Biochemist: How does the starting design, a 76-residue minibinder, sit on its target, a YigZ family protein?

Target: MAVFEPYLVPAADAGFEEEIKKSRFITYLAHTASIEAAKAFVQQIKTKHSDARHNCWAFVAGRPSDSMMWGFSDDGEPSGTAGKPILAQLTGCGVGEITAVVTRYSGGIKLGTGGLVKAYGGGVQQALTVLQTKEKIITSELSLSCEYNQVSLVETLLTEYSGIQLHAEYGHQVDMILELDNRDVEAFSAKLKNRSGGRIIPTSDLDK

Starting binder: QDESLPGAEELSPEEFLSLLFDAFLDDDDDDDDDDFFEDFFFRFLRFFYRLFGNHDLRVYVTRDDDGNYDFYIRRR

A model of the two together, with the target as the first chain:
Amino acid sequence: MAVFEPYLVPAADAGFEEEIKKSRFITYLAHTASIEAAKAFVQQIKTKHSDARHNCWAFVAGRPSDSMMWGFSDDGEPSGTAGKPILAQLTGCGVGEITAVVTRYSGGIKLGTGGLVKAYGGGVQQALTVLQTKEKIITSELSLSCEYNQVSLVETLLTEYSGIQLHAEYGHQVDMILELDNRDVEAFSAKLKNRSGGRIIPTSDLDK
Amino acid sequence: QDESLPGAEELSPEEFLSLLFDAFLDDDDDDDDDDFFEDFFFRFLRFFYRLFGNHDLRVYVTRDDDGNYDFYIRRR
Repeated sequence: MAVFEPYLVPAADAGFEEEIKKSRFITYLAHTASIEAAKAFVQQIKTKHSDARHNCWAFVAGRPSDSMMWGFSDDGEPSGTAGKPILAQLTGCGVGEITAVVTRYSGGIKLGTGGLVKAYGGGVQQALTVLQTKEKIITSELSLSCEYNQVSLVETLLTEYSGIQLHAEYGHQVDMILELDNRDVEAFSAKLKNRSGGRIIPTSDLDK
Repeated sequence: QDESLPGAEELSPEEFLSLLFDAFLDDDDDDDDDDFFEDFFFRFLRFFYRLFGNHDLRVYVTRDDDGNYDFYIRRR
């Protein structure tokens, strides 16, 4: 059930920058659809800010509630003071496939453990408030055969579910491959079967 | 499966928690951030309970050239 629910991912990069006790904290958020993309983004920021002593980071590699992998790093800050607060913000925001990097240029004033946690987590929280998101929809392919006089029925119903036709082959019957939201597969199939008098029974790539 | 984690060492849950909680045991200059720190601490505990309440999770650590630790949490 939860595997097929859409989830939010970043639609564009976002950031936030602030100064706290003379330290400059620069937060970067990006959409990273894979572990490799997350690592590449971290390296990109580390290269951009090679003069900074700390480029702390965290990522969620998949859906926000049930990712296959997470990562974080304190990158020279005291253990647990940077990467962990960053990750906590990412896992609590409802957005997946996201990497955050926070670059710190120290101003020579010690912030303490609580101050660091607040700075790193707070910067990510602020960047998240301006992050544009988009819905990632998990889709499935449906295969069916219908008569020529049934094509408009299939097309009309597909449009009602905002699905798309991937392929149609016109032979003795019309063989169609459709794509629609996983959550709609059962309802679409049942309605199509009903409206076709049982003549059209789609087969899904979700079928075990 | 671990092609993305070359050189990583797997940590037990106890080792992972020990490394993370050592930073919160350091004596430090306090200021008026106590409420914010407590909120993050409880969010962190909730995150941990979700991670370790599911026995399918594994934790890995790598060291970079500067000796810093990078942590990875992977669902089996």

Structural biologist: Its second strand pairs with the backbone of target Met68, Trp70 and Phe72, while its second helix lays phenylalanines across target Lys84, Pro85, Leu87 and Val117. All structures and outcomes here are computed predictions, with no laboratory measurement. Residues belong to the binder unless I assign them to the target.

Biochemist: What do F24V and F36L do?

Structural biologist: The candidate ranks about the same, so the start remains our baseline, the best design so far. Val24 loses a marginal contact, and Leu36 keeps target Lys118 but loses target Val117. New packing by Phe44 may compensate.

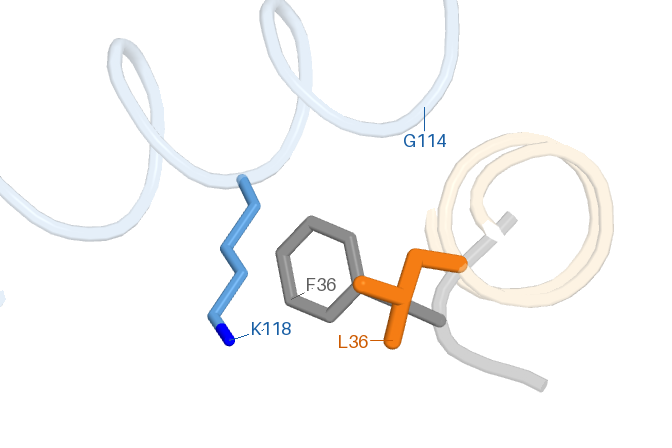
F36L near target Gly114 and Lys118, with the old side chain gray, the new orange and target residues blue. Each close-up shows one of several predicted models, with close polar atoms joined by dashes; only those that persist from model to model count as bonds in the text.

Biochemist: And L20I with F37H?

Structural biologist: Predicted binding is essentially unchanged, and the baseline stays. Leu20 rests on target Phe72 and Lys84, whereas Ile20 only grazes target Ser79. His37 gives up a faint contact with target Thr113.

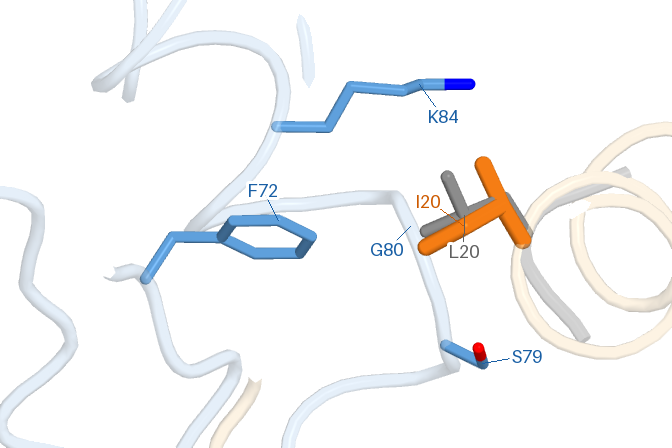
L20I near target Phe72, Ser79 and Lys84.

Biochemist: What about L20N with R74V?

Structural biologist: This candidate is predicted to bind more tightly and becomes the baseline. Asn20 keeps target Lys84 but loses target Phe72. Val74 settles against target Met69, which arginine only brushed. That hydrophobic match may help, though neither substitution is tested alone.

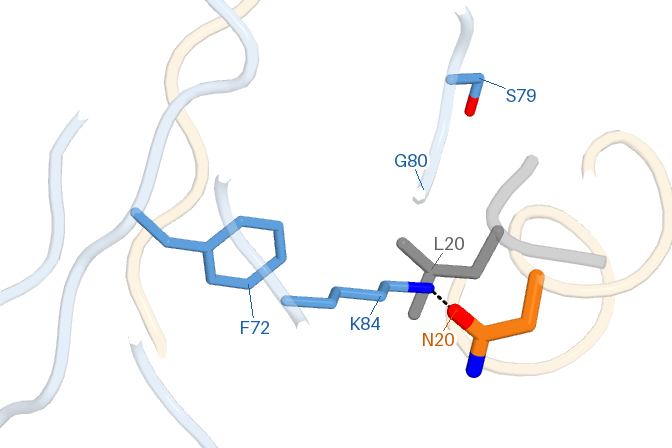
L20N near target Phe72 and Lys84.

Biochemist: How do F16H and L57I fare?

Structural biologist: They rank worse and are dropped. His16 loses the phenylalanine's packing against target Phe72 and Lys84, and Ile57 loses a light touch on target Trp70. A polar ring may suit that patch poorly.

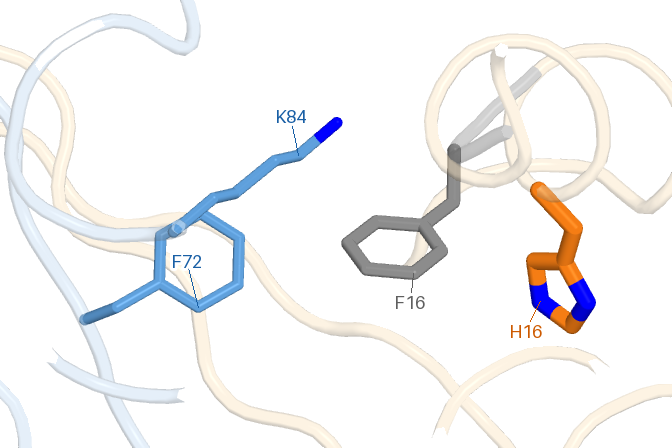
F16H near target Phe72 and Lys84.

Biochemist: What of D26E, D27S and F37Y?

Structural biologist: They rank level with the baseline and aren't kept. Both loop residues now skim target Thr113, and Tyr37 engages target Val117 more fully, but Phe40 and Phe47 lose contacts, perhaps offsetting this.

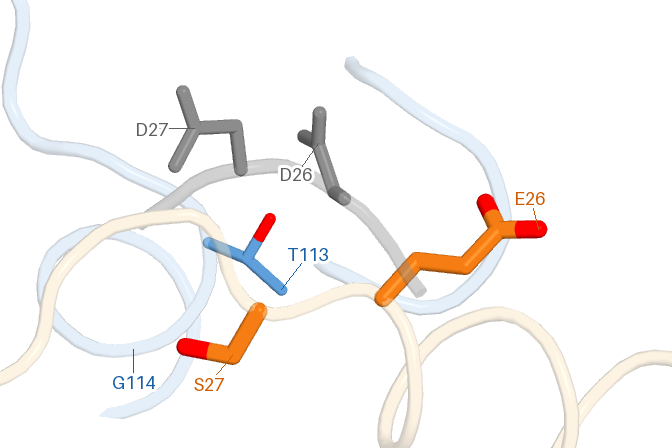
D26E and D27S near target Thr113 and Gly114.

Biochemist: And D22Q, D26T and I73F?

Structural biologist: Together they are expected to reduce affinity, so the baseline stands. Positions 22 and 26 stay off the target. Phe73 keeps the strand pairing and reaches target Phe72, but Phe16 and Phe40 both leave target Lys84. The bulkier ring may disturb its neighbours.

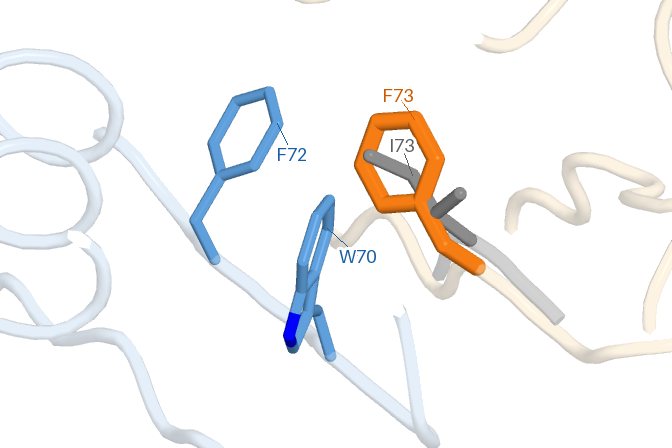
I73F near target Trp70 and Phe72.

Biochemist: What happens with S4A, F36Y and R75P?

Structural biologist: This is expected to be a stronger binder, and all three carry forward. Ala4 adds packing against target Ile35 and Glu36 while retaining a backbone hydrogen bond to target Lys39. Tyr36 still covers target Val117 and Lys118. Pro75 stays against target Met68 but gives up arginine's hydrogen bonds and its salt bridge to target Asp66. Alanine's packing may contribute, but the credit can't be divided.

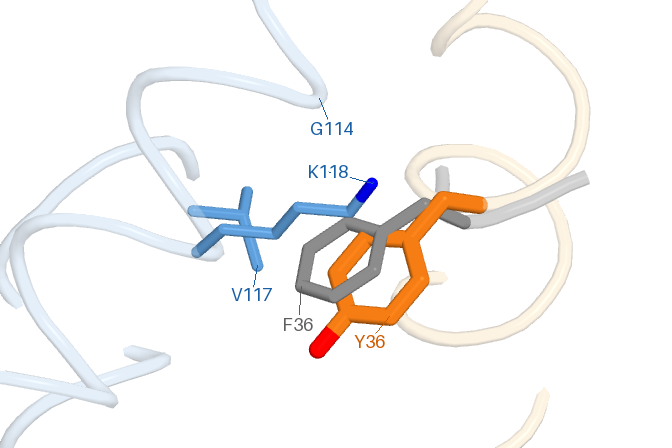
F36Y near target Gly114, Val117 and Lys118.

Biochemist: Then F37L with V74I?

Structural biologist: Expected affinity holds steady, and neither is adopted. Leu37 keeps target Val117 and trades target Thr113 for target Gly114, while Ile74 sits more fully against target Ile35. Position 37 apparently needn't be aromatic.

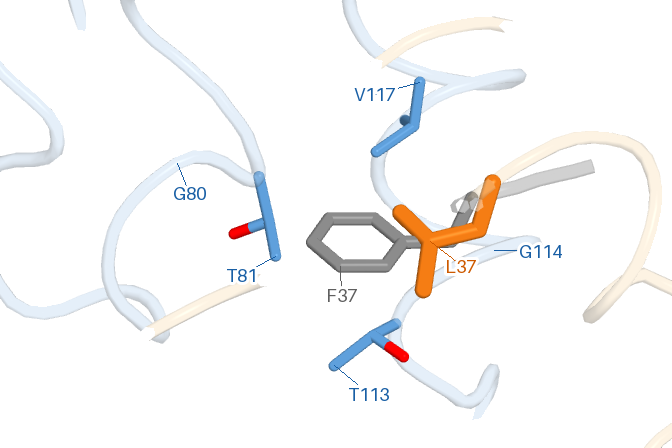
F37L near target Thr113, Gly114 and Val117.

Biochemist: What about F40Y with I73Y?

Structural biologist: The candidate ranks far worse and is discarded. In the baseline, Phe40 nestles among target Lys84, Pro85, Ala88 and Val117, and Ile73 lies against target Trp70. The variant can't be placed reliably, so there are no new contacts to interpret.

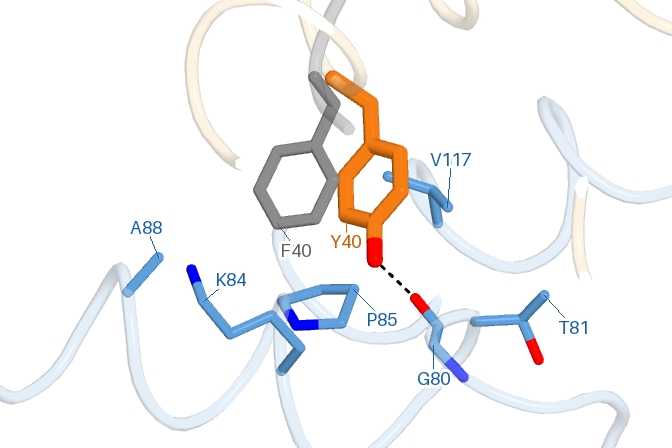
F40Y near target Lys84, Pro85, Ala88 and Val117.

Biochemist: And F40Y with I73M?

Structural biologist: It is predicted to bind far more weakly and is also dropped. Met73 preserves isoleucine's contacts, but Tyr40 retains only target Val117. Both pairs suggest that a hydroxyl fits this largely nonpolar site badly, although neither isolates it.

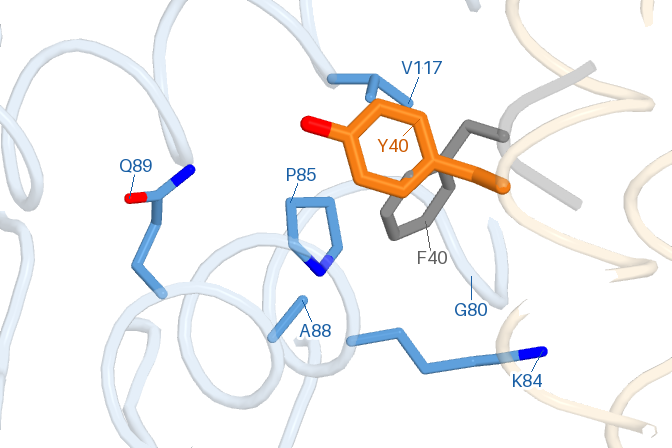
F40Y near target Pro85, Ala88 and Val117.

Biochemist: How about F37G and F48K?

Structural biologist: By the model, this is far less likely to bind, so the baseline stays. Gly37 loses target Thr113 and Val117, Lys48 leaves target Trp70, and the binder shifts. Lost hydrophobic surface and glycine's tendency to loosen helices could both matter.

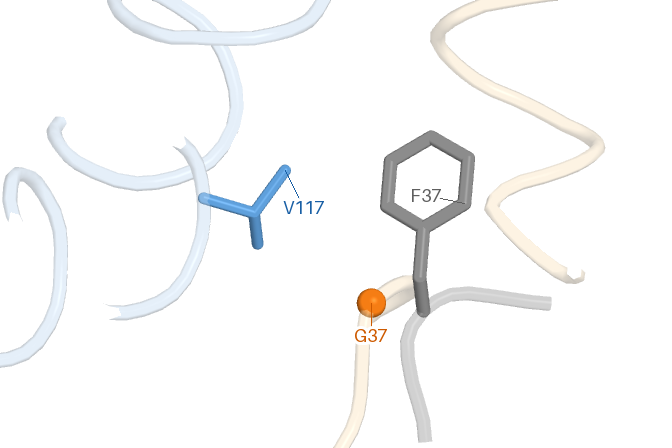
F37G near target Val117.

Biochemist: What do Q1R and F40L give?

Structural biologist: An expected weaker binder, which isn't kept. Arg1 loses only glancing contacts. Leu40 holds target Pro85 and Val117 but no longer spans target Lys84 and Ala88, suggesting that the site needs phenylalanine's reach as well as its hydrophobicity.

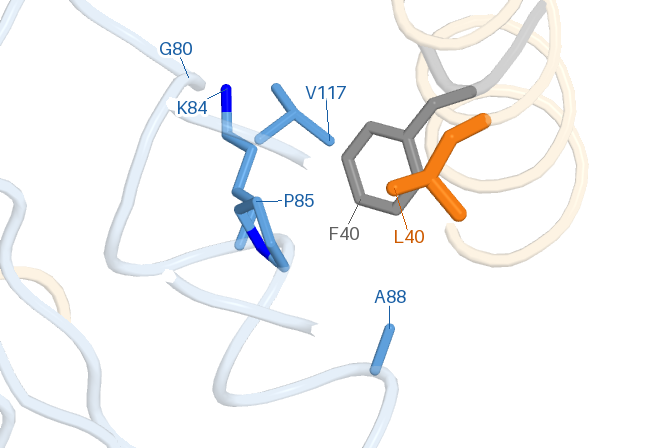
F40L near target Lys84, Pro85, Ala88 and Val117.

Biochemist: And F37G with F44N?

Structural biologist: That ranks worse and is set aside. Gly37 only brushes the target, and Asn44 hardly meets target Lys84 and Ala88, where phenylalanine packed. Stripping large hydrophobic groups from this helix again seems costly.

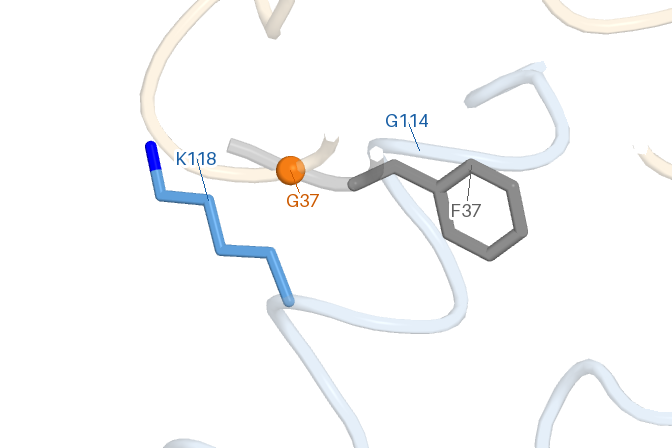
F37G near target Gly114 and Lys118.

Biochemist: What about Y69Q, I73Q and P75K?

Structural biologist: They are expected to reduce affinity greatly and are rejected. Position 69 remains peripheral. Gln73 adds hydrogen bonds to target Met68 and Trp70, and Lys75 restores backbone pairing with target Met68, but Ala4 and Ala23 lose their packing. The extra bonds may not repay burying a polar amide in isoleucine's place.

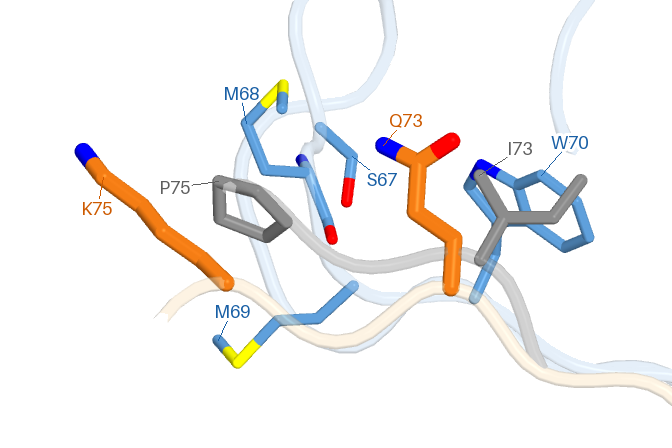
I73Q and P75K near target Met68 and Trp70.

Biochemist: How do F16V and F47V compare?

Structural biologist: They rank far worse, leaving the baseline in place. The original rings lie against target Phe72 and Trp70, respectively. Valine may be too short for either, but the variant has no dependable predicted arrangement to show it.

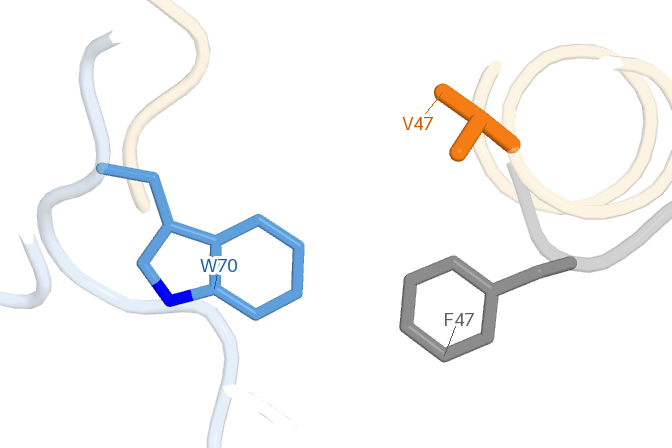
F47V near target Trp70, overlaid on the baseline pose.

Biochemist: And A23I with Y72H?

Structural biologist: The model makes this candidate much less likely to bind, and it is dropped. Baseline Ala23 touches target Ser79, and Tyr72 rests on target Lys39, Trp57 and Phe59. The variant's placement is uncertain, so crowding at 23 or poorer aromatic packing at 72 is conjecture.

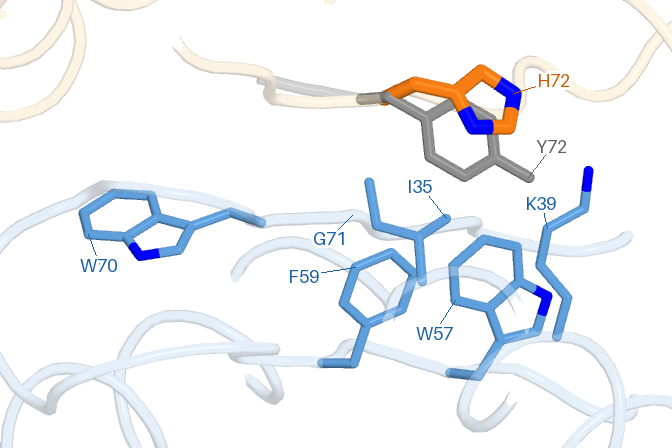
Y72H near target Lys39, Trp57 and Phe59, overlaid on the baseline pose.

Biochemist: What of F16Y with F71M?

Structural biologist: It is predicted to bind more weakly and isn't retained. Both positions still meet target Phe72, and the backbone bond at 71 survives. Asn20 loses target Lys84 while Phe37 gains target Thr81, so the contacts offer no clear explanation.

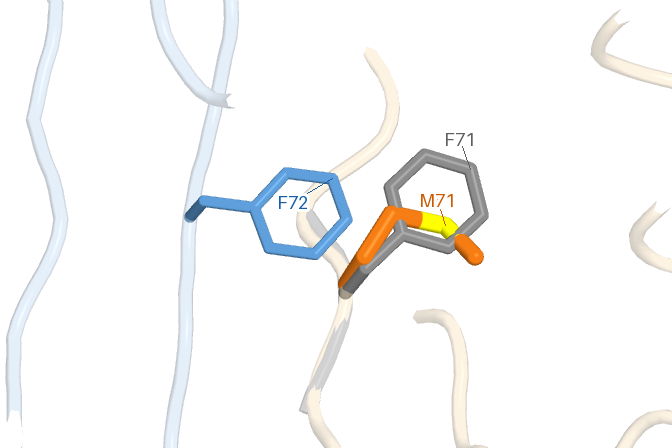
F71M near target Phe72.

Biochemist: And F41N with Y72F?

Structural biologist: These are expected to enhance affinity, and both are kept. Phe41 had no lasting target contact, whereas Asn41 hydrogen-bonds to target Lys84. Binder Phe72 loses target Lys39 but stays on target Trp57 and Phe59. The new bond or the less polar ring could be responsible.

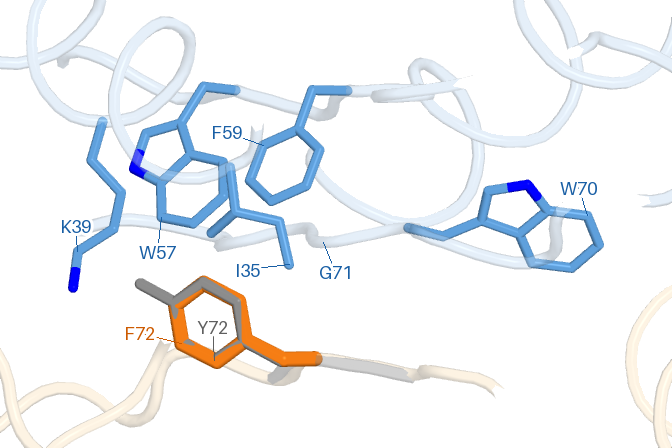
Y72F near target Lys39, Trp57 and Phe59.

Biochemist: Which design is best overall?

Structural biologist: That one, which ranks far better than the start and has a confidently predicted interface. It carries S4A, L20N, F36Y, F41N, Y72F, R74V and R75P.

Final binder: QDEALPGAEELSPEEFLSLNFDAFLDDDDDDDDDDYFEDFNFRFLRFFYRLFGNHDLRVYVTRDDDGNYDFFIVPR

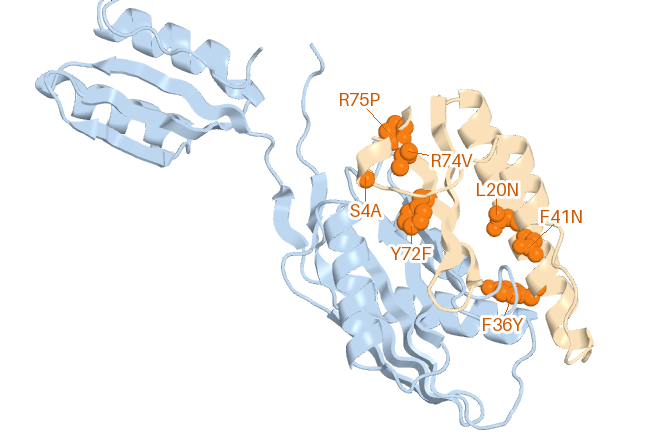
The final complex, with the target pale blue, the binder pale orange and the changed side chains as orange spheres.

Biochemist: So what does this target want from a binder?

Structural biologist: The predictions favor a paired strand beside a hydrophobic helix face. On the strand, they prefer Phe71 against target Phe72, a phenyl ring at 72 against target Trp57 and Phe59, and Ile73 against target Trp70. On the helix, Phe40 and Phe44 cover the patch around target Lys84 and Ala88, Phe47 and Phe48 meet target Trp70, and large hydrophobic groups at 36 and 37 cover target Val117. Phe16 adds another ring against target Phe72.

Around that core, the favored design has a small Ala4, asparagines at 20 and 41 by target Lys84, and Asp28 and Asp33 facing target Lys110 and Lys118. The predictions argue against shrinking the core rings or making them polar, especially at 40, and against aromatic or polar replacements for Ile73, though each preference is inferred from substitutions made in combination.